User: A loop tryptophan, touched by both helices of a 69-residue minibinder, stands out in this site on a bacterial nuclear transport factor 2 family protein.

The target is: MKLQNVFIGVLCLACFTTVQAQSDKEQVQAAILDYVEGIYEVQPERIKRSVHPQLMKKGFWRPQDQSAYKDETVMTFDQLVELAGKWNAKGWLPEDAPKEIEIYDVLDKTAVAKLTAYWGVDYFHLAKYDDKWMITNVLWQSLPAQEKVAQND

The starting binder is: GIAALKAALQRVRREYMFVVMLTAIHAGSSDELRDALARRFDELFAEYLSLKRQLRAAFEAAGSDETVS

Modelled complex:
Amino acid sequence: MKLQNVFIGVLCLACFTTVQAQSDKEQVQAAILDYVEGIYEVQPERIKRSVHPQLMKKGFWRPQDQSAYKDETVMTFDQLVELAGKWNAKGWLPEDAPKEIEIYDVLDKTAVAKLTAYWGVDYFHLAKYDDKWMITNVLWQSLPAQEKVAQND
Amino acid sequence: GIAALKAALQRVRREYMFVVMLTAIHAGSSDELRDALARRFDELFAEYLSLKRQLRAAFEAAGSDETVS
């Protein structure tokens, strides 16, 4: 192989390899963004691409005017997809609704993260399947009882 | 007053979005449960609209152009 041909081949490979795959942490964050934005923006397809079909999701909701949490709720993958198409369909979500993501750990195959959203706090487990990170577990609750700002107009 | 109306609106909005979640969970349940959720949905929607009208009227009475949050 001529030296000039080797140089041209290496340059072409470098051009193709300058587009690198997202890191594991970036993929984990993207999956969680798909989850929260899929629900906020009424885009159930983002749930389908970020959540594993064998999803285990459960959580606890407390009505704002009550001190106690209701019994555990359980939601399947199909129910979550349906929810994403309905939850904000009327567009009532405040513009400042939180989407705070905190990634606690990312290993070769598993990850743990937290989302603070309008509905409360979601704890995620994620796993990597064929180089794709997907949400496998959600344990969530509505926000803890907050002291309301005591300012009345 | 305005602060009380804003707080009521936020409470209704949060409860409405939770009822939507329950509707998704119970889509395959009995007709009685689905009908109860649908009635609760309609009640919350009516209350939301009423609170928005009251809040808008309160802003207009105060001479404010503040928006409903």

What surrounds that tryptophan?

Model: It is the target's W92, and it shares the site with the aromatic W61, W87, Y118 and W140 and the nonpolar M75 and L83. The binder's first helix makes most of the contacts. All structures here are modeled, so every effect on binding is a prediction rather than a measurement. Each variant is built on, and compared with, the best design so far, the incumbent.

User: What does the replacement F18I do in the first helix?

Model: It is predicted to weaken binding. The binder's F18 rests against target W61, whereas the isoleucine variant cannot be placed reliably. A branched side chain may be a poor substitute for a flat ring beside tryptophan. F18 stays.

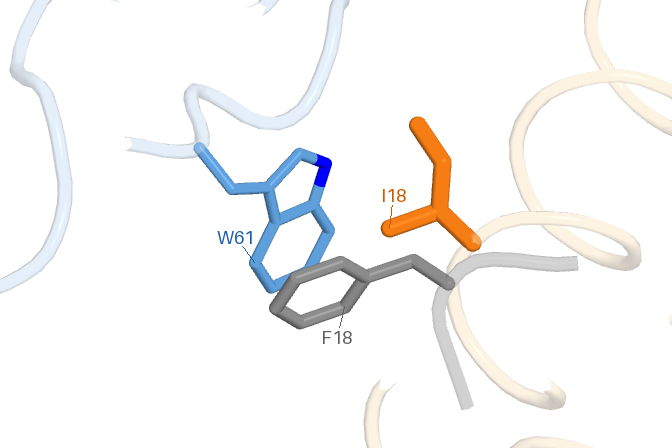
F18I is shown beside target W61, with the old side chain gray, the new one orange and the target blue. Only one of the repeated predictions is pictured each time, with dashes for its possible hydrogen bonds; the text follows the consensus of the predictions, so the two can differ.

User: And I25L, farther along that helix?

Model: This replacement is predicted to impair binding, so I25 stays. The isoleucine touches target M75, and its backbone hydrogen-bonds to target Q79. The leucine variant has no dependable pose, but since the two residues are isomers, shape probably matters here.

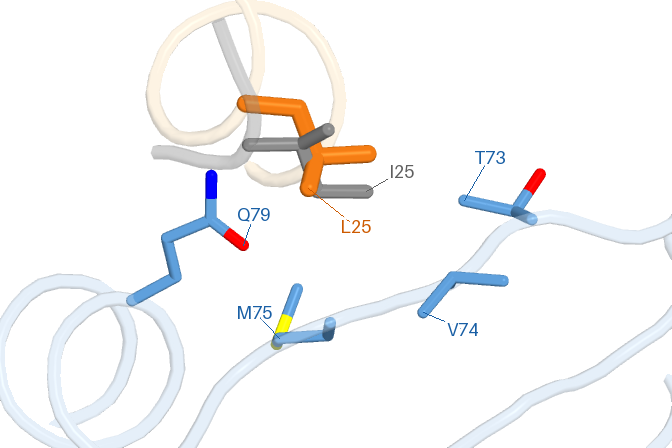
I25L is shown with target T73, V74, M75 and Q79.

User: How does R14S fare, also in the first helix?

Model: It is predicted to improve binding and becomes the incumbent. Arginine lies against target Y118 and hydrogen-bonds to its backbone; serine keeps the contact without the bond. Perhaps accommodating the long, positive side chain costs more than that bond repays.

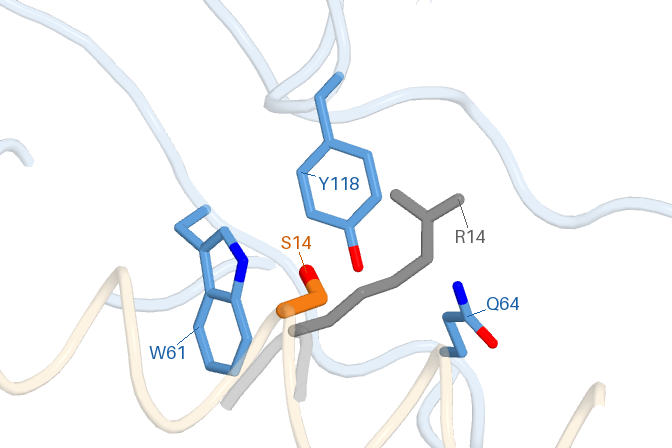
R14S is shown with target W61, Q64 and Y118.

User: What about M21W?

Model: Tryptophan is predicted to weaken binding greatly, and M21 is retained. From the first helix, methionine nestles among target T73, M75, L83 and W140. No trustworthy pose emerges for the variant, but a rigid double ring plausibly overfills a space that suits a flexible chain.

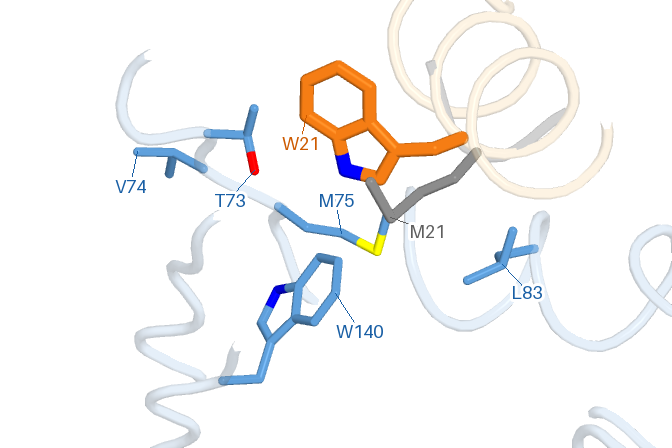
M21W is shown among target T73, M75, L83 and W140.

User: What happens with F18T?

Model: It is predicted to impair binding severely and is dropped. In the incumbent, F18 touches target W61, T73 and W140. The variant's placement is uncertain, though small, polar threonine seems unlikely to span that surface.

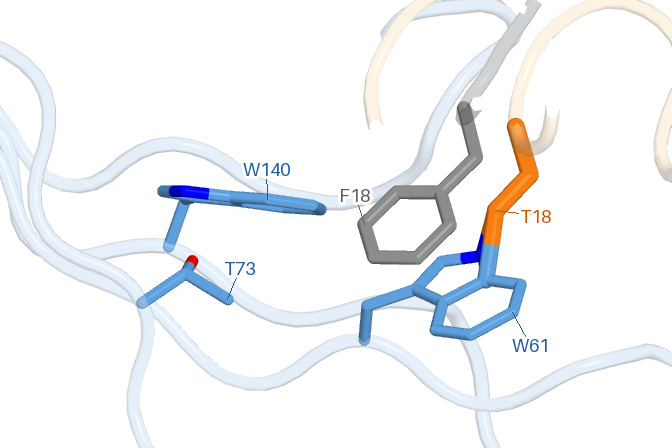
F18T is shown with target W61, T73 and W140.

User: And R11N, earlier in the first helix?

Model: Asparagine is predicted to weaken binding, so R11 remains. Arginine lies along target Q64 and D65, while asparagine instead hydrogen-bonds to the backbone of Q64. That bond may not compensate for losing a long, positive side chain beside the acidic D65.

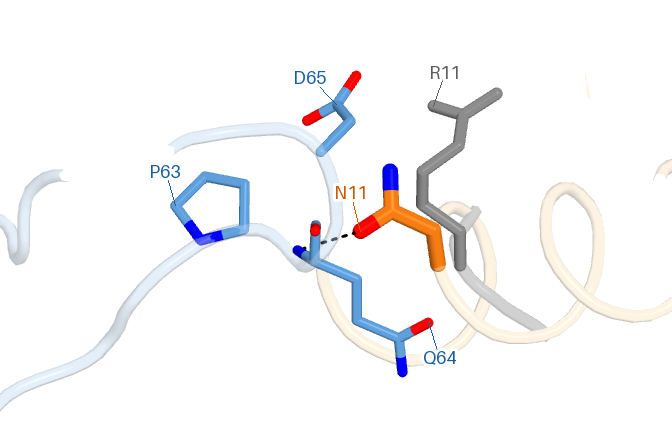
R11N is shown with target P63, Q64 and D65.

User: How does F18N compare with the incumbent?

Model: It is predicted to impair binding. Asparagine still reaches target W61 but loses T73 and W140. Elsewhere, binder V20 gains target W87, and binder E15 loses W61. Together with the isoleucine and threonine variants, this suggests that the position needs a broad aromatic face, and F18 is kept.

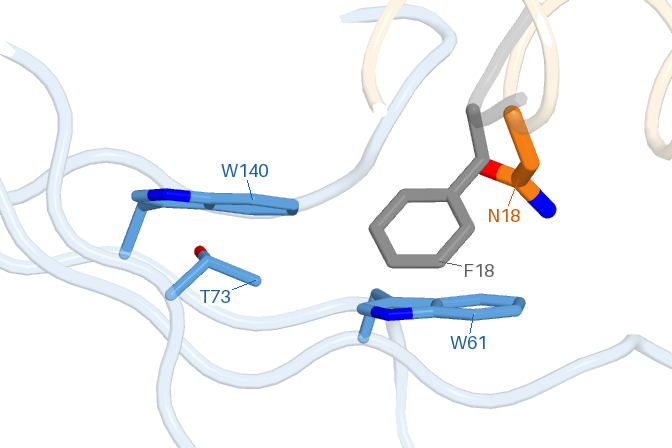
F18N is shown with target W61, T73 and W140.

User: What does E15D do?

Model: This first-helix replacement is predicted to weaken binding, leaving E15 in place. Glutamate leans on target W61, and the aspartate variant yields no reliable pose. With the charge unchanged, shorter reach or aspartate's lower helix propensity could be responsible.

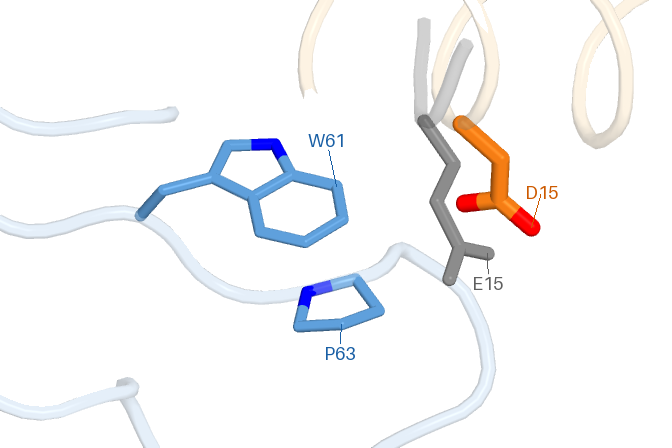
E15D is shown with target W61 and P63.

User: And R13M, in the same helix?

Model: Predicted binding is about the same, so R13 stays. Arginine touches target W92 and hydrogen-bonds to its backbone; methionine loses the bond but lies against target W92, P94 and Y118. Binder S14 also gains a hydrogen bond to target W61, while binder M17 loses target W92 and L93. These changes may cancel.

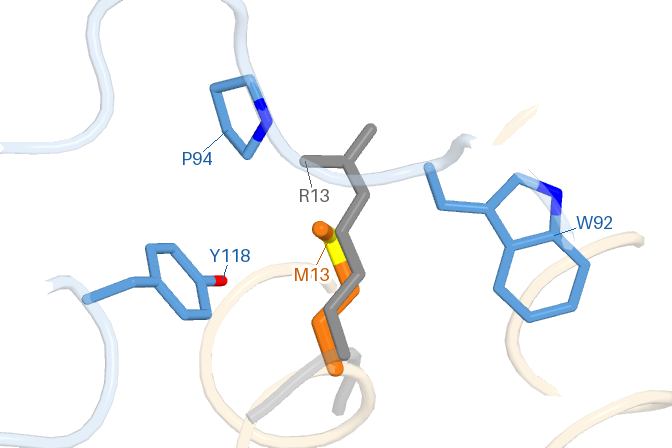
R13M is shown with target W92, P94 and Y118.

User: What about Y48F, in the second helix?

Model: It is predicted to leave binding essentially unchanged and is not adopted. Either ring rests on target W92, although binder R13 no longer packs there in the variant. The tyrosine hydroxyl appears to contribute little.

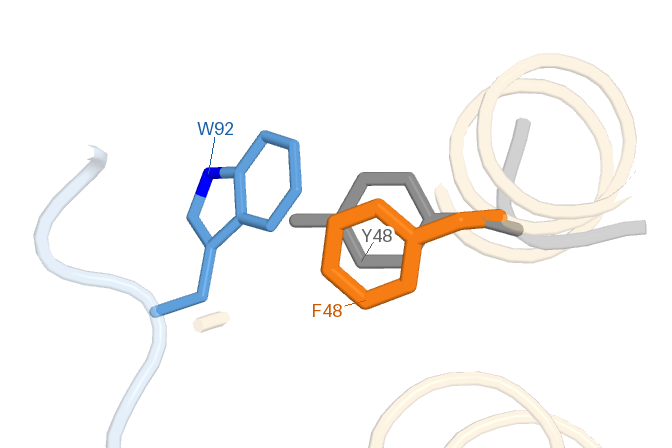
Y48F is shown beside target W92.

User: How does M17G fare, in the first helix?

Model: It is predicted to strengthen binding greatly and becomes the incumbent. Methionine touches target W87, W92, L93 and Y118, whereas glycine makes a backbone hydrogen bond to W87. Binder Q10 gains target Q64, binder F18 gains target K70, and binder S14 hydrogen-bonds to target W61, though binder F45 loses W92. Glycine usually destabilizes a helix, but here removing the side chain may let the helix settle closer to the target.

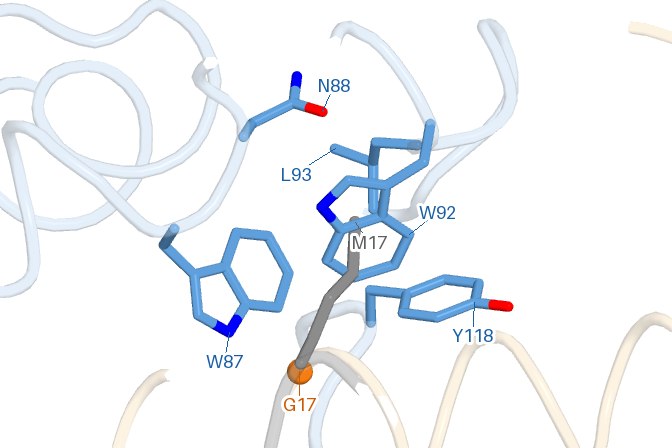
M17G is shown with target W87, W92, L93 and Y118.

User: What does S14D do on that background?

Model: Predicted binding hardly changes, and S14 stays. Like serine, aspartate hydrogen-bonds to target W61 and touches Q64. Binder F18 loses target K70, and binder T23 loses its hydrogen bond to target K86. Either short, polar residue seems to suit position 14.

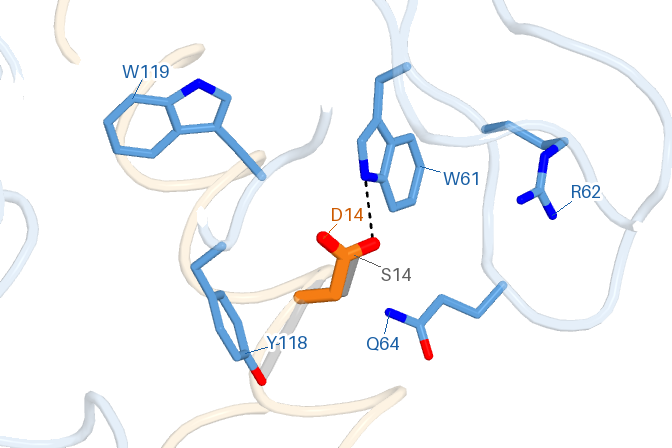
S14D is shown with target W61, Q64 and Y118.

User: And T23S, also in the first helix?

Model: It is predicted to make little difference to binding, so T23 remains. Threonine hydrogen-bonds to target K86, while serine makes no lasting contact with the target. That bond therefore looks dispensable.

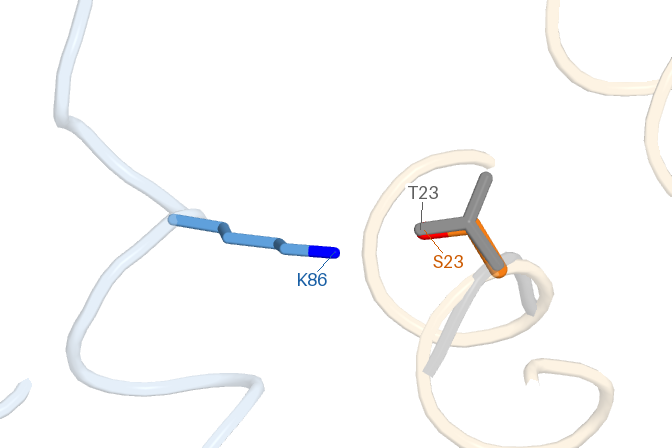
T23S is shown beside target K86.

User: What happens with G17I?

Model: Isoleucine is predicted to impair binding severely, and G17 is kept. It touches target W61, W87, W92, Y118 and W119, but the backbone bond to W87 disappears. The binder's S14, F18 and T23 also lose their links to target W61, T73 and K86, respectively. Like methionine, isoleucine may prop the helix away from the surface, so added contacts at one position can cost the wider fit.

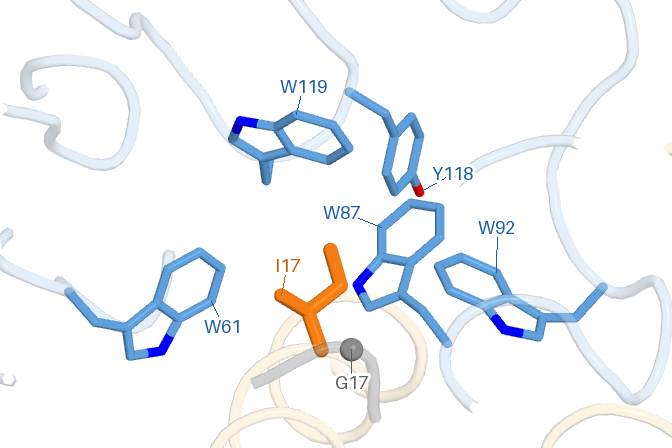
G17I is shown among target W61, W87, W92, Y118 and W119.

User: How about R13L?

Model: It is predicted to weaken binding, so R13 stays. Leucine keeps target W92 and Y118 but loses P94 and the bond to W92's backbone. Binder Q10, F18 and T23 lose target Q64, K70 and K86, respectively. Since methionine reaches P94 and is tolerated on an earlier incumbent, length and flexibility may matter more than charge.

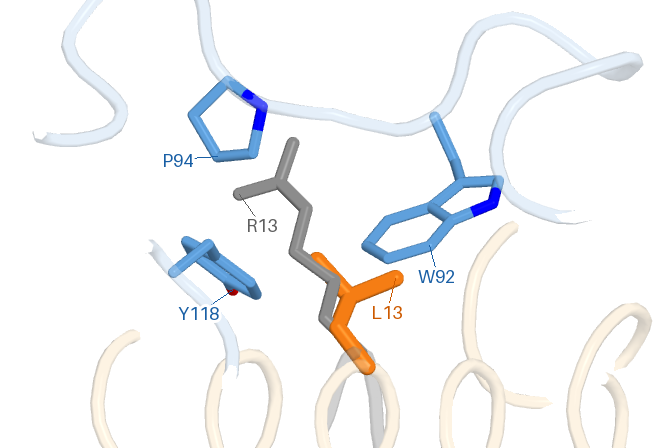
R13L is shown with target W92, P94 and Y118.

User: And Y16W, in the first helix?

Model: The larger ring is predicted to impair binding, and Y16 remains. Tyrosine rests on target W92; tryptophan keeps that contact and adds target K90. However, binder F18, M21 and T23 lose target K70, T73 and K86, respectively, suggesting that the extra bulk shifts the helix.

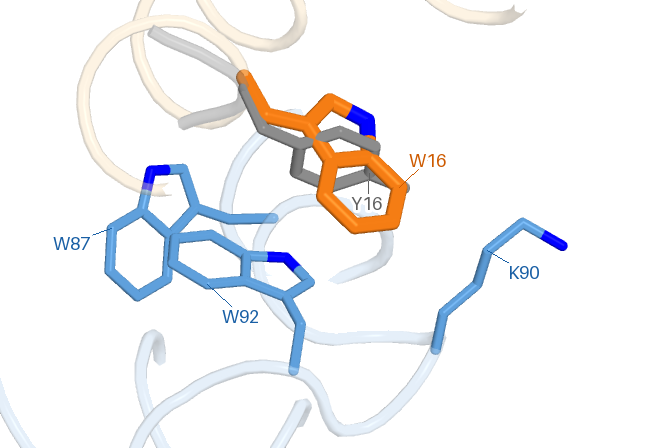
Y16W is shown with target W87, K90 and W92.

User: What does I25R do?

Model: It is predicted to weaken binding and is dropped. Arginine trades isoleucine's packing against target T73 and M75 for contact with V74 and a hydrogen bond to its backbone. The bond to target Q79 persists, but binder F18 loses T73 and binder T23 loses target K86. The new polar contact apparently cannot replace the nonpolar fit.

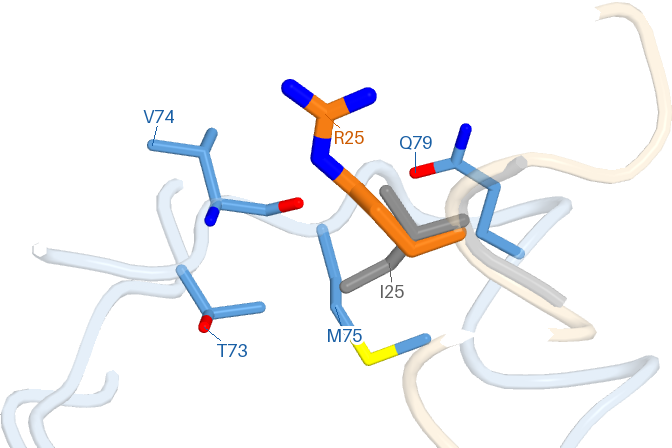
I25R is shown with target T73, V74, M75 and Q79.

User: And I25T?

Model: Threonine is also predicted to impair binding, so I25 stays. It keeps target M75 and the backbone bond to Q79 but loses T73, and binder T23 loses its bond to target K86. Threonine branches like isoleucine, yet may be too small and polar.

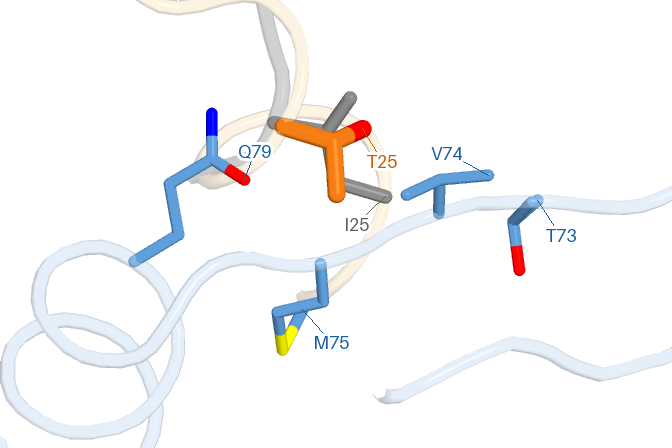
I25T is shown with target T73, V74, M75 and Q79.

User: How does Y48I fare?

Model: It is predicted to improve binding and becomes the incumbent. Tyrosine lies against target W92, which isoleucine only grazes. The binder's terminal S69 gains target E95, while binder F18 loses target K70. These contacts do not clearly explain the gain.

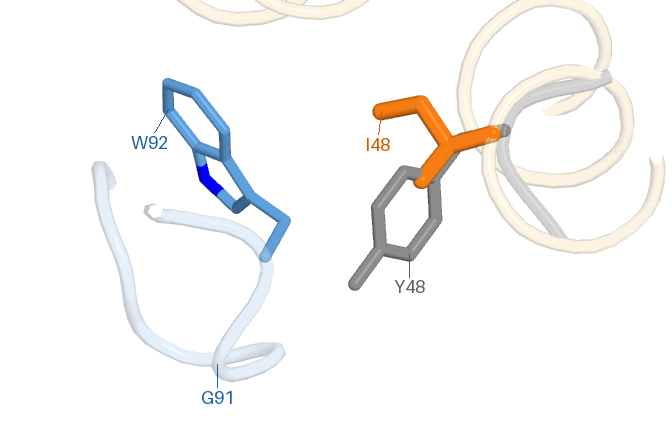
Y48I is shown with target G91 and W92.

User: Which design is best overall?

Model: The variant carrying R14S, M17G and Y48I, which together are predicted to strengthen binding greatly over the start. Its interface is modeled with confidence.

Its sequence is: GIAALKAALQRVRSEYGFVVMLTAIHAGSSDELRDALARRFDELFAEILSLKRQLRAAFEAAGSDETVS

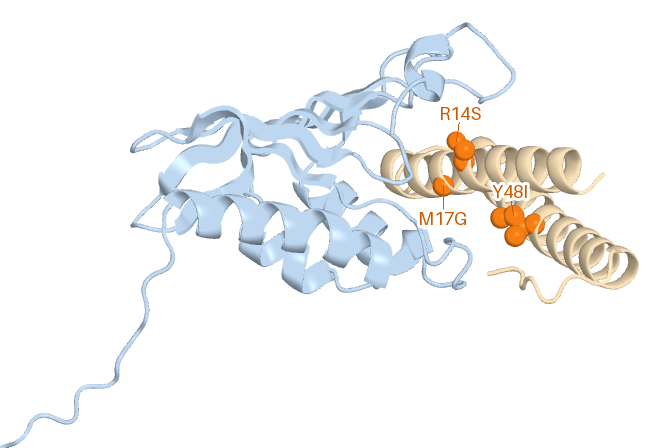
The whole final complex is shown with the target pale blue, the binder pale orange and the replacements R14S, M17G and Y48I as orange spheres.

User: What does this target want from a binder?

Model: The predictions favor a first helix with little bulk where it meets the target's aromatic residues: glycine at binder position 17, its backbone bonded to target W87, and a short, polar residue at 14, bonded to target W61. Alongside them, they favor well-fitted nonpolar side chains: an aromatic F18 against target W61 and T73, a flexible M21 among target T73, M75, L83 and W140, and I25 against target T73 and M75.

Around that core, long side chains are preferred at binder positions 11, 13 and 15, reaching target D65, W92 and W61, respectively, with tyrosine at 16. Position 23 tolerates serine, and isoleucine is favored over a ring at 48.

The predictions argue against bulk at 17, tryptophan at 16 or 21, losing the ring at 18, and reshaping the side chain at 25 or making it polar. They favor a replacement that suits the fit of the whole helix over one that merely adds contacts of its own.